Substitutions in a nanobody against a DUF3107 family protein

The target is a DUF3107 family protein from Solirubrobacterales.

Target sequence: MAQRISIGFQASPPLALRVSDDELGKLREALGREGWHDVEAEDGQVRLNVQHVLWLRVERDEHRVGFGIGS

Starting nanobody, numbered sequentially rather than by an antibody scheme: QVQLQESGGGLVMTGGSLRLSCAVSGRTLSLKSVAWFRQAPGKEREFVSGMFWNNGGTYSADSVKDRFTISRDKTKNTVYLQMNSLKPEDTAVYYCAAGVGVIIIDDVKPSAFDYWGQGTQVTVSS

Modelled complex:
Amino acid sequence: MAQRISIGFQASPPLALRVSDDELGKLREALGREGWHDVEAEDGQVRLNVQHVLWLRVERDEHRVGFGIGS
Amino acid sequence: QVQLQESGGGLVMTGGSLRLSCAVSGRTLSLKSVAWFRQAPGKEREFVSGMFWNNGGTYSADSVKDRFTISRDKTKNTVYLQMNSLKPEDTAVYYCAAGVGVIIIDDVKPSAFDYWGQGTQVTVSS
């Protein structure tokens, strides 16, 4: 099941991705370490330098509707 | 490496306002965020409001986002929490915290922060 996430940086716009629960788990672990991490998202692979990541926001499926749908 | 000192707490009536201050000193170049937490008697420490140290972006708990504002005075390396429309439920010890970790916006936990102040008491009376 894919989850929508947003990743924030110091000087760049946030990056929005759709990732599996497994990929999100790997990302959460990687955010606790320095270095580069590859995320396999629905649209492709993204490489992140964790040092430049400030925040992660995870959309909660049970309380969320898709953006642009309205419901 | 980083020292935090809170001030500005006190007694205030319901509906009133207070501004808390957190003086930040030491090795601040690696900080990602400074935040306020609070702890009421018998409860766990909970997140209130935070800001990213270098770009000034803010994030707040839903319960306070309409009433509390976090800000920074860069000339003094001081972070403020402006608390308006105070309620008895806001009574707690307020702590300033700083860290180098990535913030999980939907679940901001004390464990994400590495340095802590001593706390300042805020009491809101009926």
């Amino acid at each position: 099941m894919a989850q929508r996430i947003s990743i924030g940086f110091q000087a760049s716009p946030p990056l929005a991705l759709r990732v599996s629960d497994d990929e999100l788990g790997k990302l959460r672990e990687a955010l606790g370490r320095e270095g580069w991490h590859d995320v396999e998202a629905e649209d492709g692979q993204v490489r992140l330098n964790v040092q430049h990541v400030l925040w992660l926001r995870v959309e909660r499926d049970e309380h969320r509707v898709g953006f642009g749908i309205g419901s | 490496q980083v020292q935090l000192q809170e001030s500005g707490g006190g007694l205030v009536m319901t509906g009133g306002s207070l501004r808390l201050s957190c003086a930040v000193s030491g090795r601040t170049l690696s900080l990602k965020s400074v935040a306020w937490f609070r702890q009421a008697p018998g409860k766990e420490r909970e997140f209130v409001s935070g800001m990213f140290w270098n770009n000034g972006g803010t994030y707040s708990a839903d319960s306070v986002k309409d009433r509390f504002t976090i800000s920074r005075d860069k000339t003094k390396n001081t972070v403020y929490l402006q608390m308006n429309s105070l309620k008895p439920e806001d009574t707690a010890v307020y702590y300033c915290a700083a860290g180098v970790g990535v913030i999980i916006i939907d679940d901001v936990k004390p464990s994400a922060f590495d340095y802590w102040g001593q706390g300042t008491q805020v009491t809101v009376s009926s």

All structures and binding changes here are computed predictions, not measurements.

Step 1. The substitutions are F52M in CDR2 and D106F in CDR3. Binder F52 rests against target L54 and W55, while D106 touches target V58 and hydrogen-bonds to its backbone. The variant is predicted to be a far worse binder than the starting design, which remains the incumbent. No reliable pose emerges, so contacts cannot tell us whether losing one aromatic ring or adding the other is responsible.

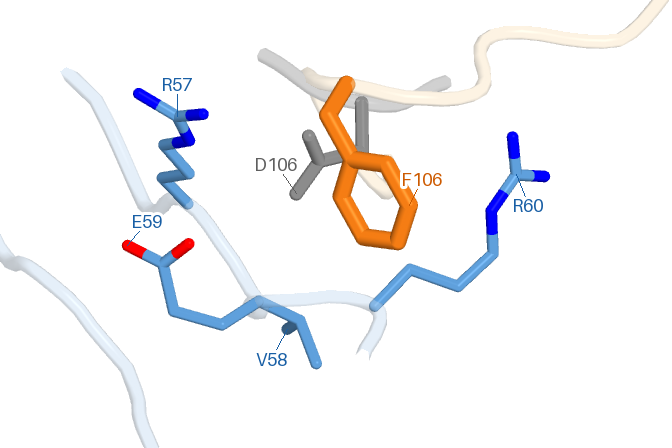
D106F is shown near target R57, V58, E59 and R60, with the old side chain gray, the new one orange and target residues blue. In every panel, a dashed line is a polar contact in that particular model; a bond that most other predictions lack is treated as absent in the text.

Step 2. N55Q is paired with D106M. Binder N55, in CDR2, hydrogen-bonds to the backbone of target Q10, and D106 to that of target V58. In terms of predicted binding, the pair is an improvement and becomes the incumbent. Both bonds disappear: Q55 lies against target Q10 and L54, and M106 only grazes target R57 and V58. Glutamine's extra reach may help, though neither substitution is tested alone.

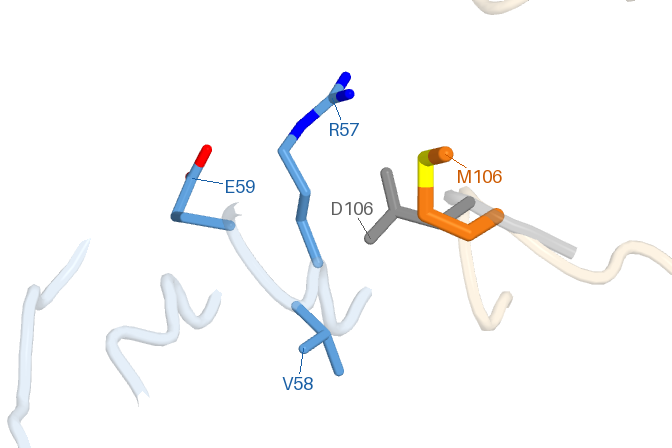
D106M is shown beside target R57, V58 and E59.

Step 3. I104Q and M106D both alter CDR3, where I104 leans on target L56 and M106 makes only glancing contact. The variant's computed affinity probably stays level with the incumbent's, and it is not kept. Q104 still touches target L56 and adds a hydrogen bond to target R28, while D106 regains its bond to the target V58 backbone. These extra polar contacts bring no evident gain, perhaps because they replace bonds to water.

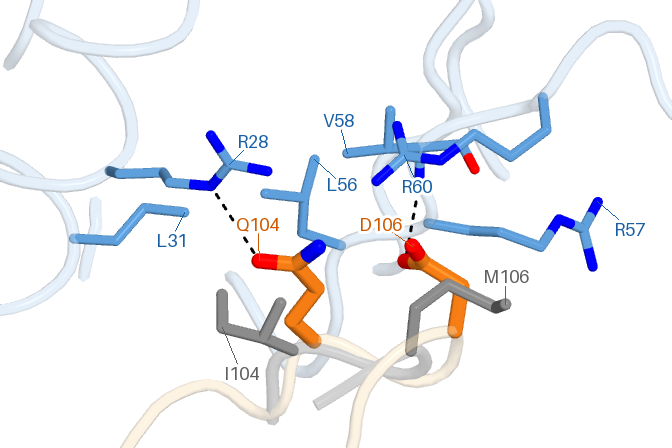
I104Q and M106D are shown with target R28, L56, R57 and V58.

Step 4. M106D now comes with I105L. Binder I105 sits against target W55 and R57 and shares a backbone hydrogen bond with target L56; M106 skims target R57 and V58. Predicted affinity increases, so the incumbent now carries Q55, L105 and the original D106. L105 keeps the isoleucine's contacts and also presses on target L56, while D106 forms a salt bridge with target R28. A closer hydrophobic fit and the charge pairing could both contribute.

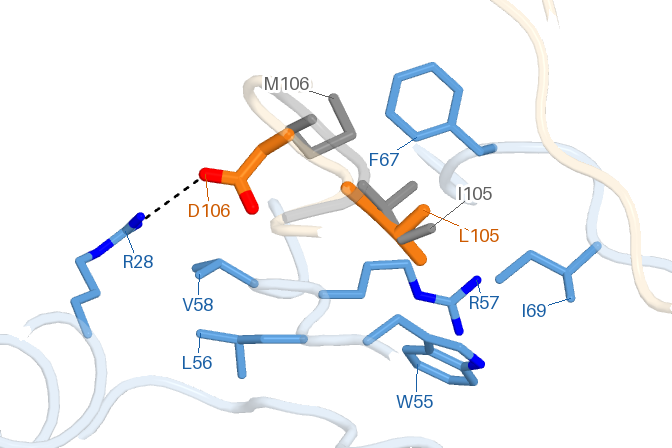
I105L and M106D are shown among target R28, W55, L56, R57 and V58.

Step 5. The substitutions are Q55N and, in CDR3, F113Y. Binder Q55 contacts target L54, whereas F113 has no lasting target contact. The variant is modelled as a worse binder than the incumbent and is dropped. N55 only brushes target F9, Q10, L54 and S71, and Y113 stays out of contact. Although binder V102 picks up target L54, the shorter side chain at 55 seems the likelier cause.

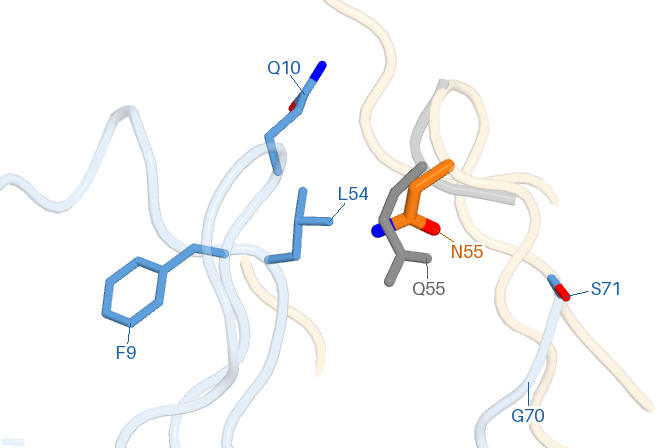
Q55N is shown with target F9, Q10, L54 and S71.

Step 6. N54Y in CDR2 accompanies D106E. Binder N54 hardly reaches target Q10, while D106 pairs with target R28 and touches V58. For predicted binding this is neither a gain nor a loss, and the incumbent stays. Y54 is just as peripheral, and E106 preserves the salt bridge while adding a hydrogen bond to the target V58 backbone. Either acid appears able to serve here.

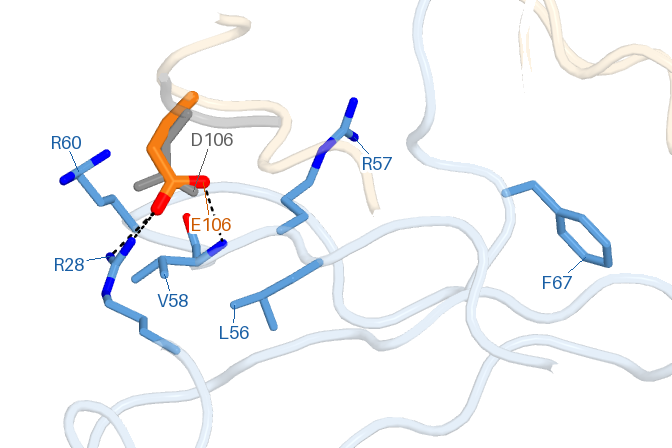
D106E is shown near target R28, L56, R57 and V58.

Step 7. Q55N is combined with G57D, both in CDR2. Binder Q55 lies on target L54, and G57 has no consistent partner. The variant's computed affinity probably sinks below the incumbent's, so it is set aside. N55 again makes only faint contacts, D57 finds no partner, and binder K32 loses its hydrogen bond to the target Q51 backbone. The parallel with step 5 points toward Q55N, although replacing a flexible glycine may also matter.

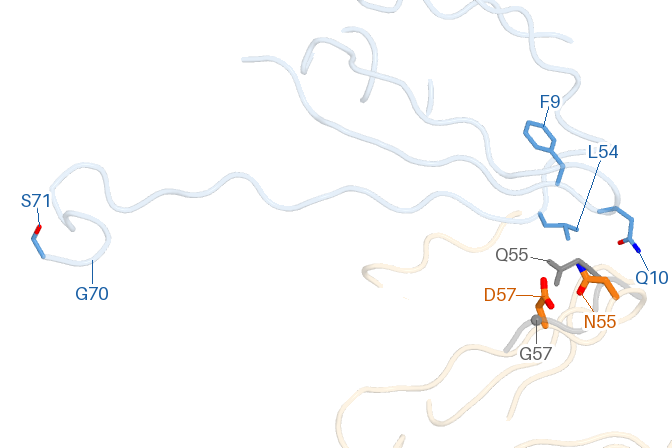
Q55N and G57D are shown with target F9, Q10 and L54.

Step 8. Y59V in CDR2 comes with L105R. Binder Y59 has no stable target contact, while L105 nestles against target W55, L56 and R57. Predicted affinity decreases sharply, and the incumbent is unchanged. There is no trustworthy pose to inspect. A positive charge beside target R57, in place of a hydrophobic side chain, is a plausible problem, but Y59V cannot be cleared.

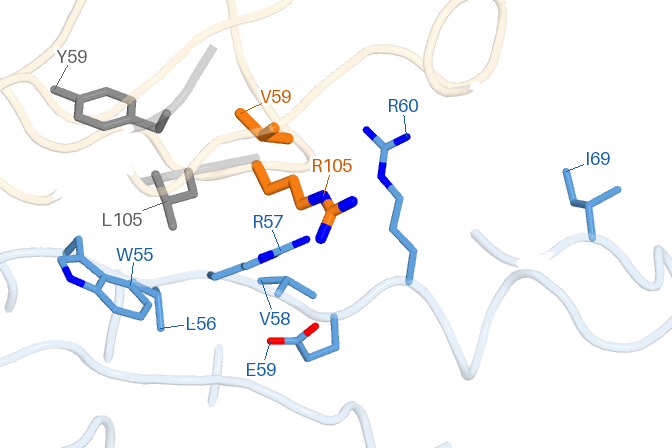
L105R and Y59V are shown with target W55, L56, R57 and I69.

Step 9. G57P and Y59F change two CDR2 residues that lack persistent target contacts. The variant is predicted to bind worse than the incumbent and is not retained. P57 reaches target W55 and F59 remains unengaged, but binder Q55 loses its hold on target L54. Proline restricts the backbone, so it may reshape the loop, gaining one contact at the expense of a more useful one.

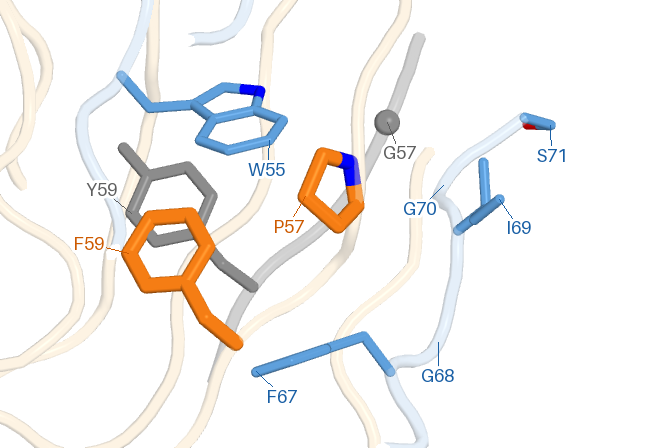
G57P and Y59F are shown near target W55, F67, G68 and I69.

Step 10. Q55N is tried with I103F. Binder Q55 touches target L54, and I103 in CDR3 makes backbone-to-backbone hydrogen bonds with target L54 and L56. In terms of modelled binding, this is a large step backward, and the incumbent stands. The complex cannot be placed with confidence. The loss exceeds those of the earlier Q55N variants, suggesting that a bulky ring at 103 may disturb pairing with the target strand.

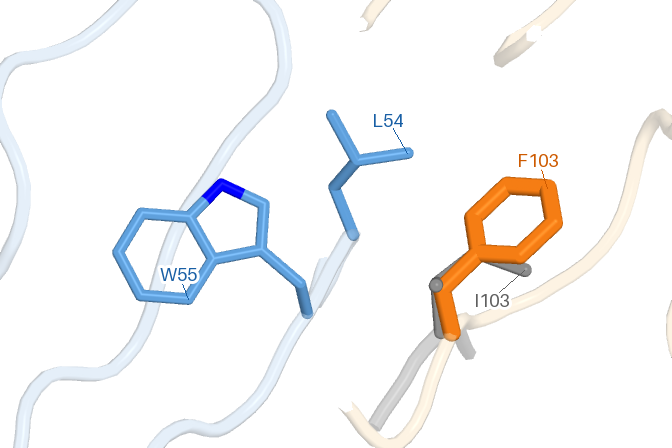
I103F is shown beside target L54 and W55.

Step 11. The substitutions are T58W in CDR2 and L105Q. Binder T58 grazes target I69 and G70, and L105 fits against target W55, L56 and R57. Computed affinity probably falls far below the incumbent's, so neither is kept. The pose shifts: W58 lies along target F67 to I69, and Q105 leaves target W55, hydrogen-bonding to target H63 and the V58 and V65 backbones. Binder F47, Y59 and S60 also gain contacts. These additions do not explain the loss, which may reflect giving up hydrophobic contact with target W55.

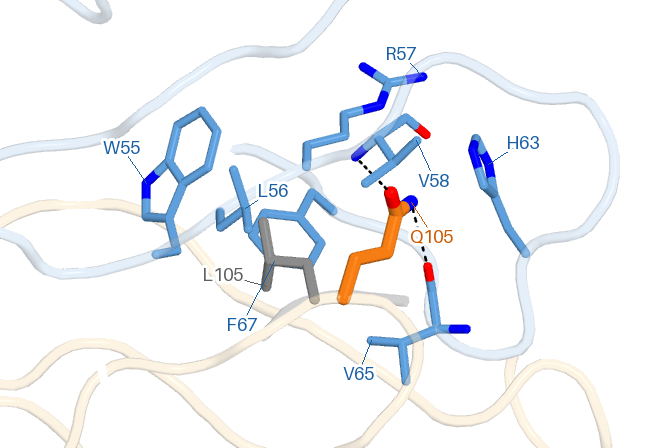
L105Q is shown among target W55, R57, V58, H63, V65 and F67.

Step 12. G56S and T58V both fall in CDR2, where G56 has no regular partner and T58 skims target I69 and G70. Predicted affinity is maintained, and the incumbent stays. S56 lightly touches target L54 and S71, and the new valine brushes target G68. Binder N54 gains a hydrogen bond to the target Q10 backbone while Q55 slips off target L54, changes that may offset each other.

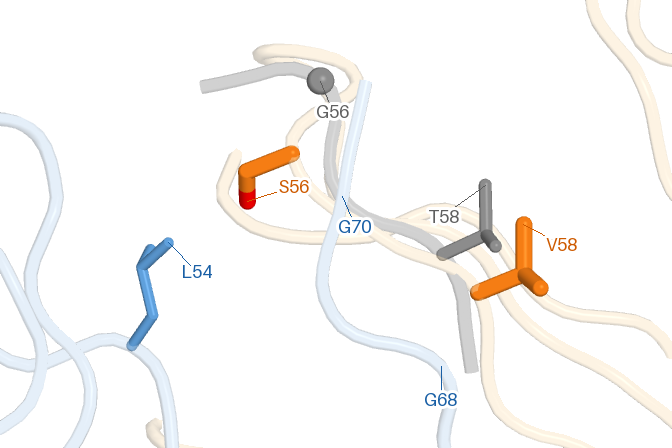
T58V and G56S are shown with target L54, G68 and G70.

Step 13. L29G in CDR1 is paired with N54R. Binder L29 has no sustained target contact, and N54 only just reaches target Q10. The variant is predicted to be about as good a binder as the incumbent and is not adopted. G29 stays out of contact and R54 still only grazes target Q10. Both positions seem too peripheral for these changes to matter much.

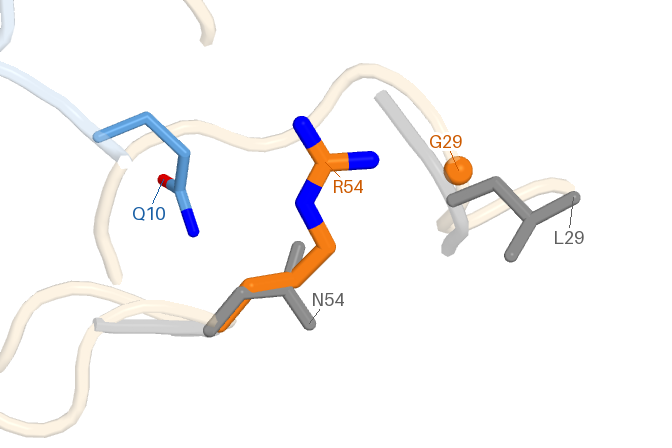
N54R and L29G are shown with target Q10.

Step 14. I104Q is combined with L105F. Binder I104 rests on target L56, and L105 on target W55, L56 and R57. In predicted binding the pair improves on the incumbent, and both are carried forward. Q104 keeps target L56 while lying against target R28 and hydrogen-bonding to it. F105 retains its backbone bond and spans target W55, R57, V65 and F67, and binder Y59 now meets target F67 too. The ring plausibly links two nonpolar patches of the target. I104Q brought no gain in step 3, which hints at L105F, but the backgrounds differ.

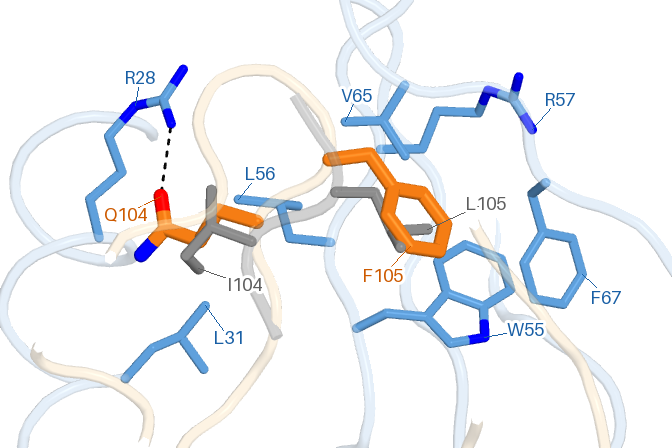
L105F and I104Q are shown among target R28, W55, L56, R57, V65 and F67.

Step 15. Q55N and Q104I restore two starting residues. Binder Q55 contacts target L54, and Q104 engages target R28 and L56. Computed affinity probably drops far below that of the incumbent, which is retained. N55 barely reaches target Q10 and L54, I104 keeps only target L56, and binder Y59 and F105 both lose target F67. F105 thus appears to need support from one or both glutamines.

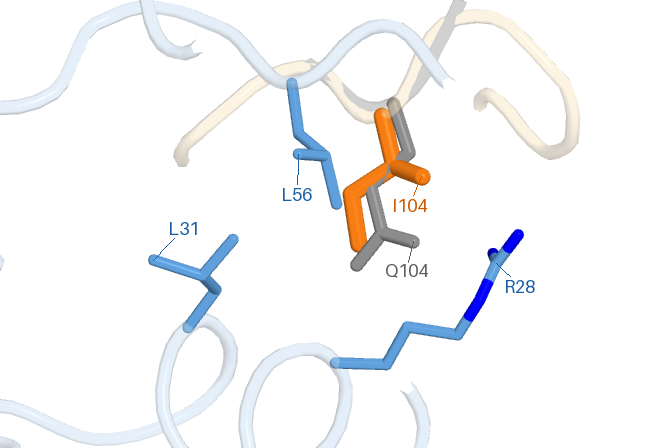
Q104I is shown near target R28, L31 and L56.

Step 16. K32A in CDR1 comes with D106E. Binder K32 hydrogen-bonds to the backbones of target V50, Q51 and V53 and lies against L54, while D106 pairs with target R28. Predicted affinity decreases greatly, and the variant is discarded. The pose shifts, A32 has no steady contact, and binder Q104 no longer rests on target R28. E106 bonds to the target V58 backbone, without the salt bridge. Since D106E was tolerated in step 6, K32A is the likelier cause: alanine cannot replace an ammonium group that gathers backbone carbonyls at the end of a helix.

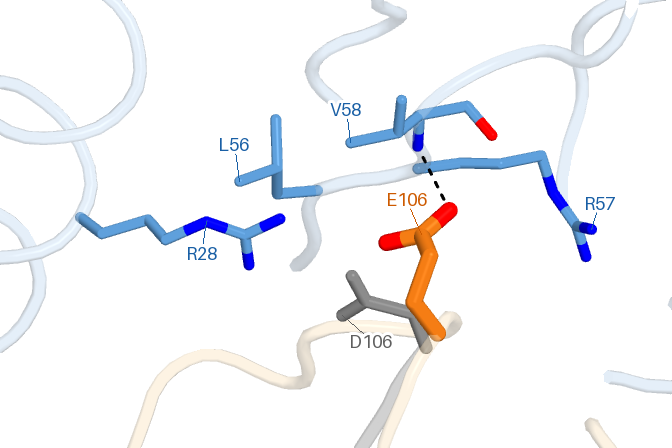
D106E is shown with target R28, L56, R57 and V58.

Step 17. The substitutions are F52W and Q55H. Binder F52 sits against target L54, W55 and F67, and Q55 against target L54. The variant is modelled as a far worse binder, and the incumbent stays. W52 keeps target L54 and W55 but loses F67, and H55 only brushes target Q10 and L54. The larger indole may fit poorly, or histidine may lack glutamine's flexible reach; the two effects cannot be separated.

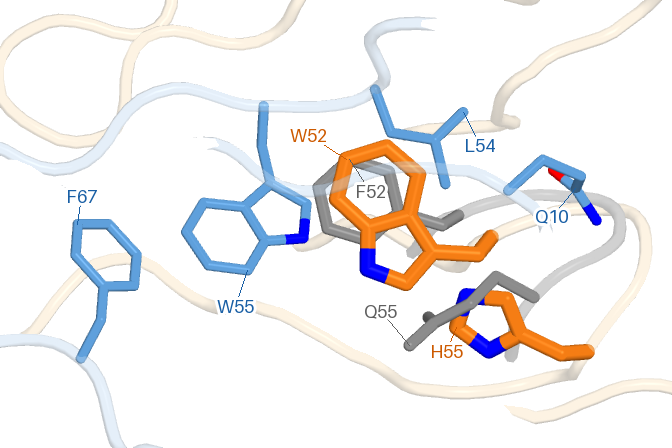
F52W and Q55H are shown with target Q10, L54, W55 and F67.

The best design overall is the one from step 14. It differs from the start by N55Q, I104Q and I105F, has a confidently modelled interface, and is predicted to bind far better.

Final sequence: QVQLQESGGGLVMTGGSLRLSCAVSGRTLSLKSVAWFRQAPGKEREFVSGMFWNQGGTYSADSVKDRFTISRDKTKNTVYLQMNSLKPEDTAVYYCAAGVGVIQFDDVKPSAFDYWGQGTQVTVSS

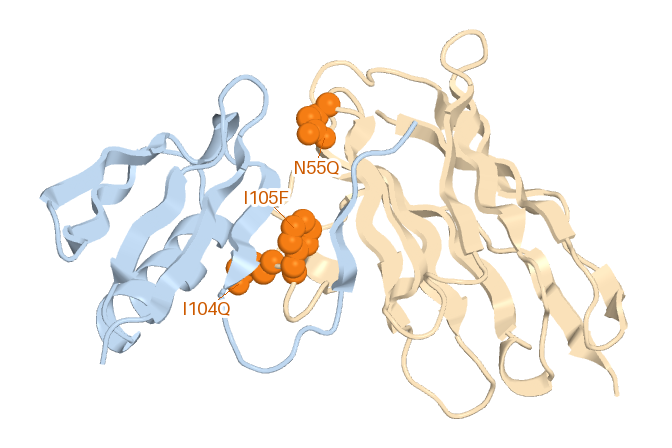
The final complex is shown with the target pale blue, the binder pale orange and the side chains that differ from the start as orange spheres.

For this target, the predictions favor a CDR3 that pairs with the L54 to L56 strand through the backbones of binder residues 103 and 105. They favor aliphatic side chains at 102 and 103 and a hydrophobic one at 105, with phenylalanine reaching from target W55 to V65 and F67. Alongside these, glutamine at 104 and an acid at 106 suit target R28.

Outside CDR3, they favor lysine at binder position 32 for the target's backbone carbonyls, phenylalanine at 52 against target L54, W55 and F67, and glutamine at 55 to reach target L54. In the final model, binder T58, S60 and D62 also pair with the backbones of target G68, G66 and R64, while binder F47 and Y59 add aromatic contact with target V65. Binder positions 29 and 54 look permissive.

The changes to avoid, each inferred from paired substitutions, are a polar or charged residue at binder position 105, removal of K32, larger side chains at 52 or 103, asparagine or histidine at 55, and possibly proline or aspartate at 57. Added contacts alone do not reliably improve predicted binding, especially when existing ones are lost to make them.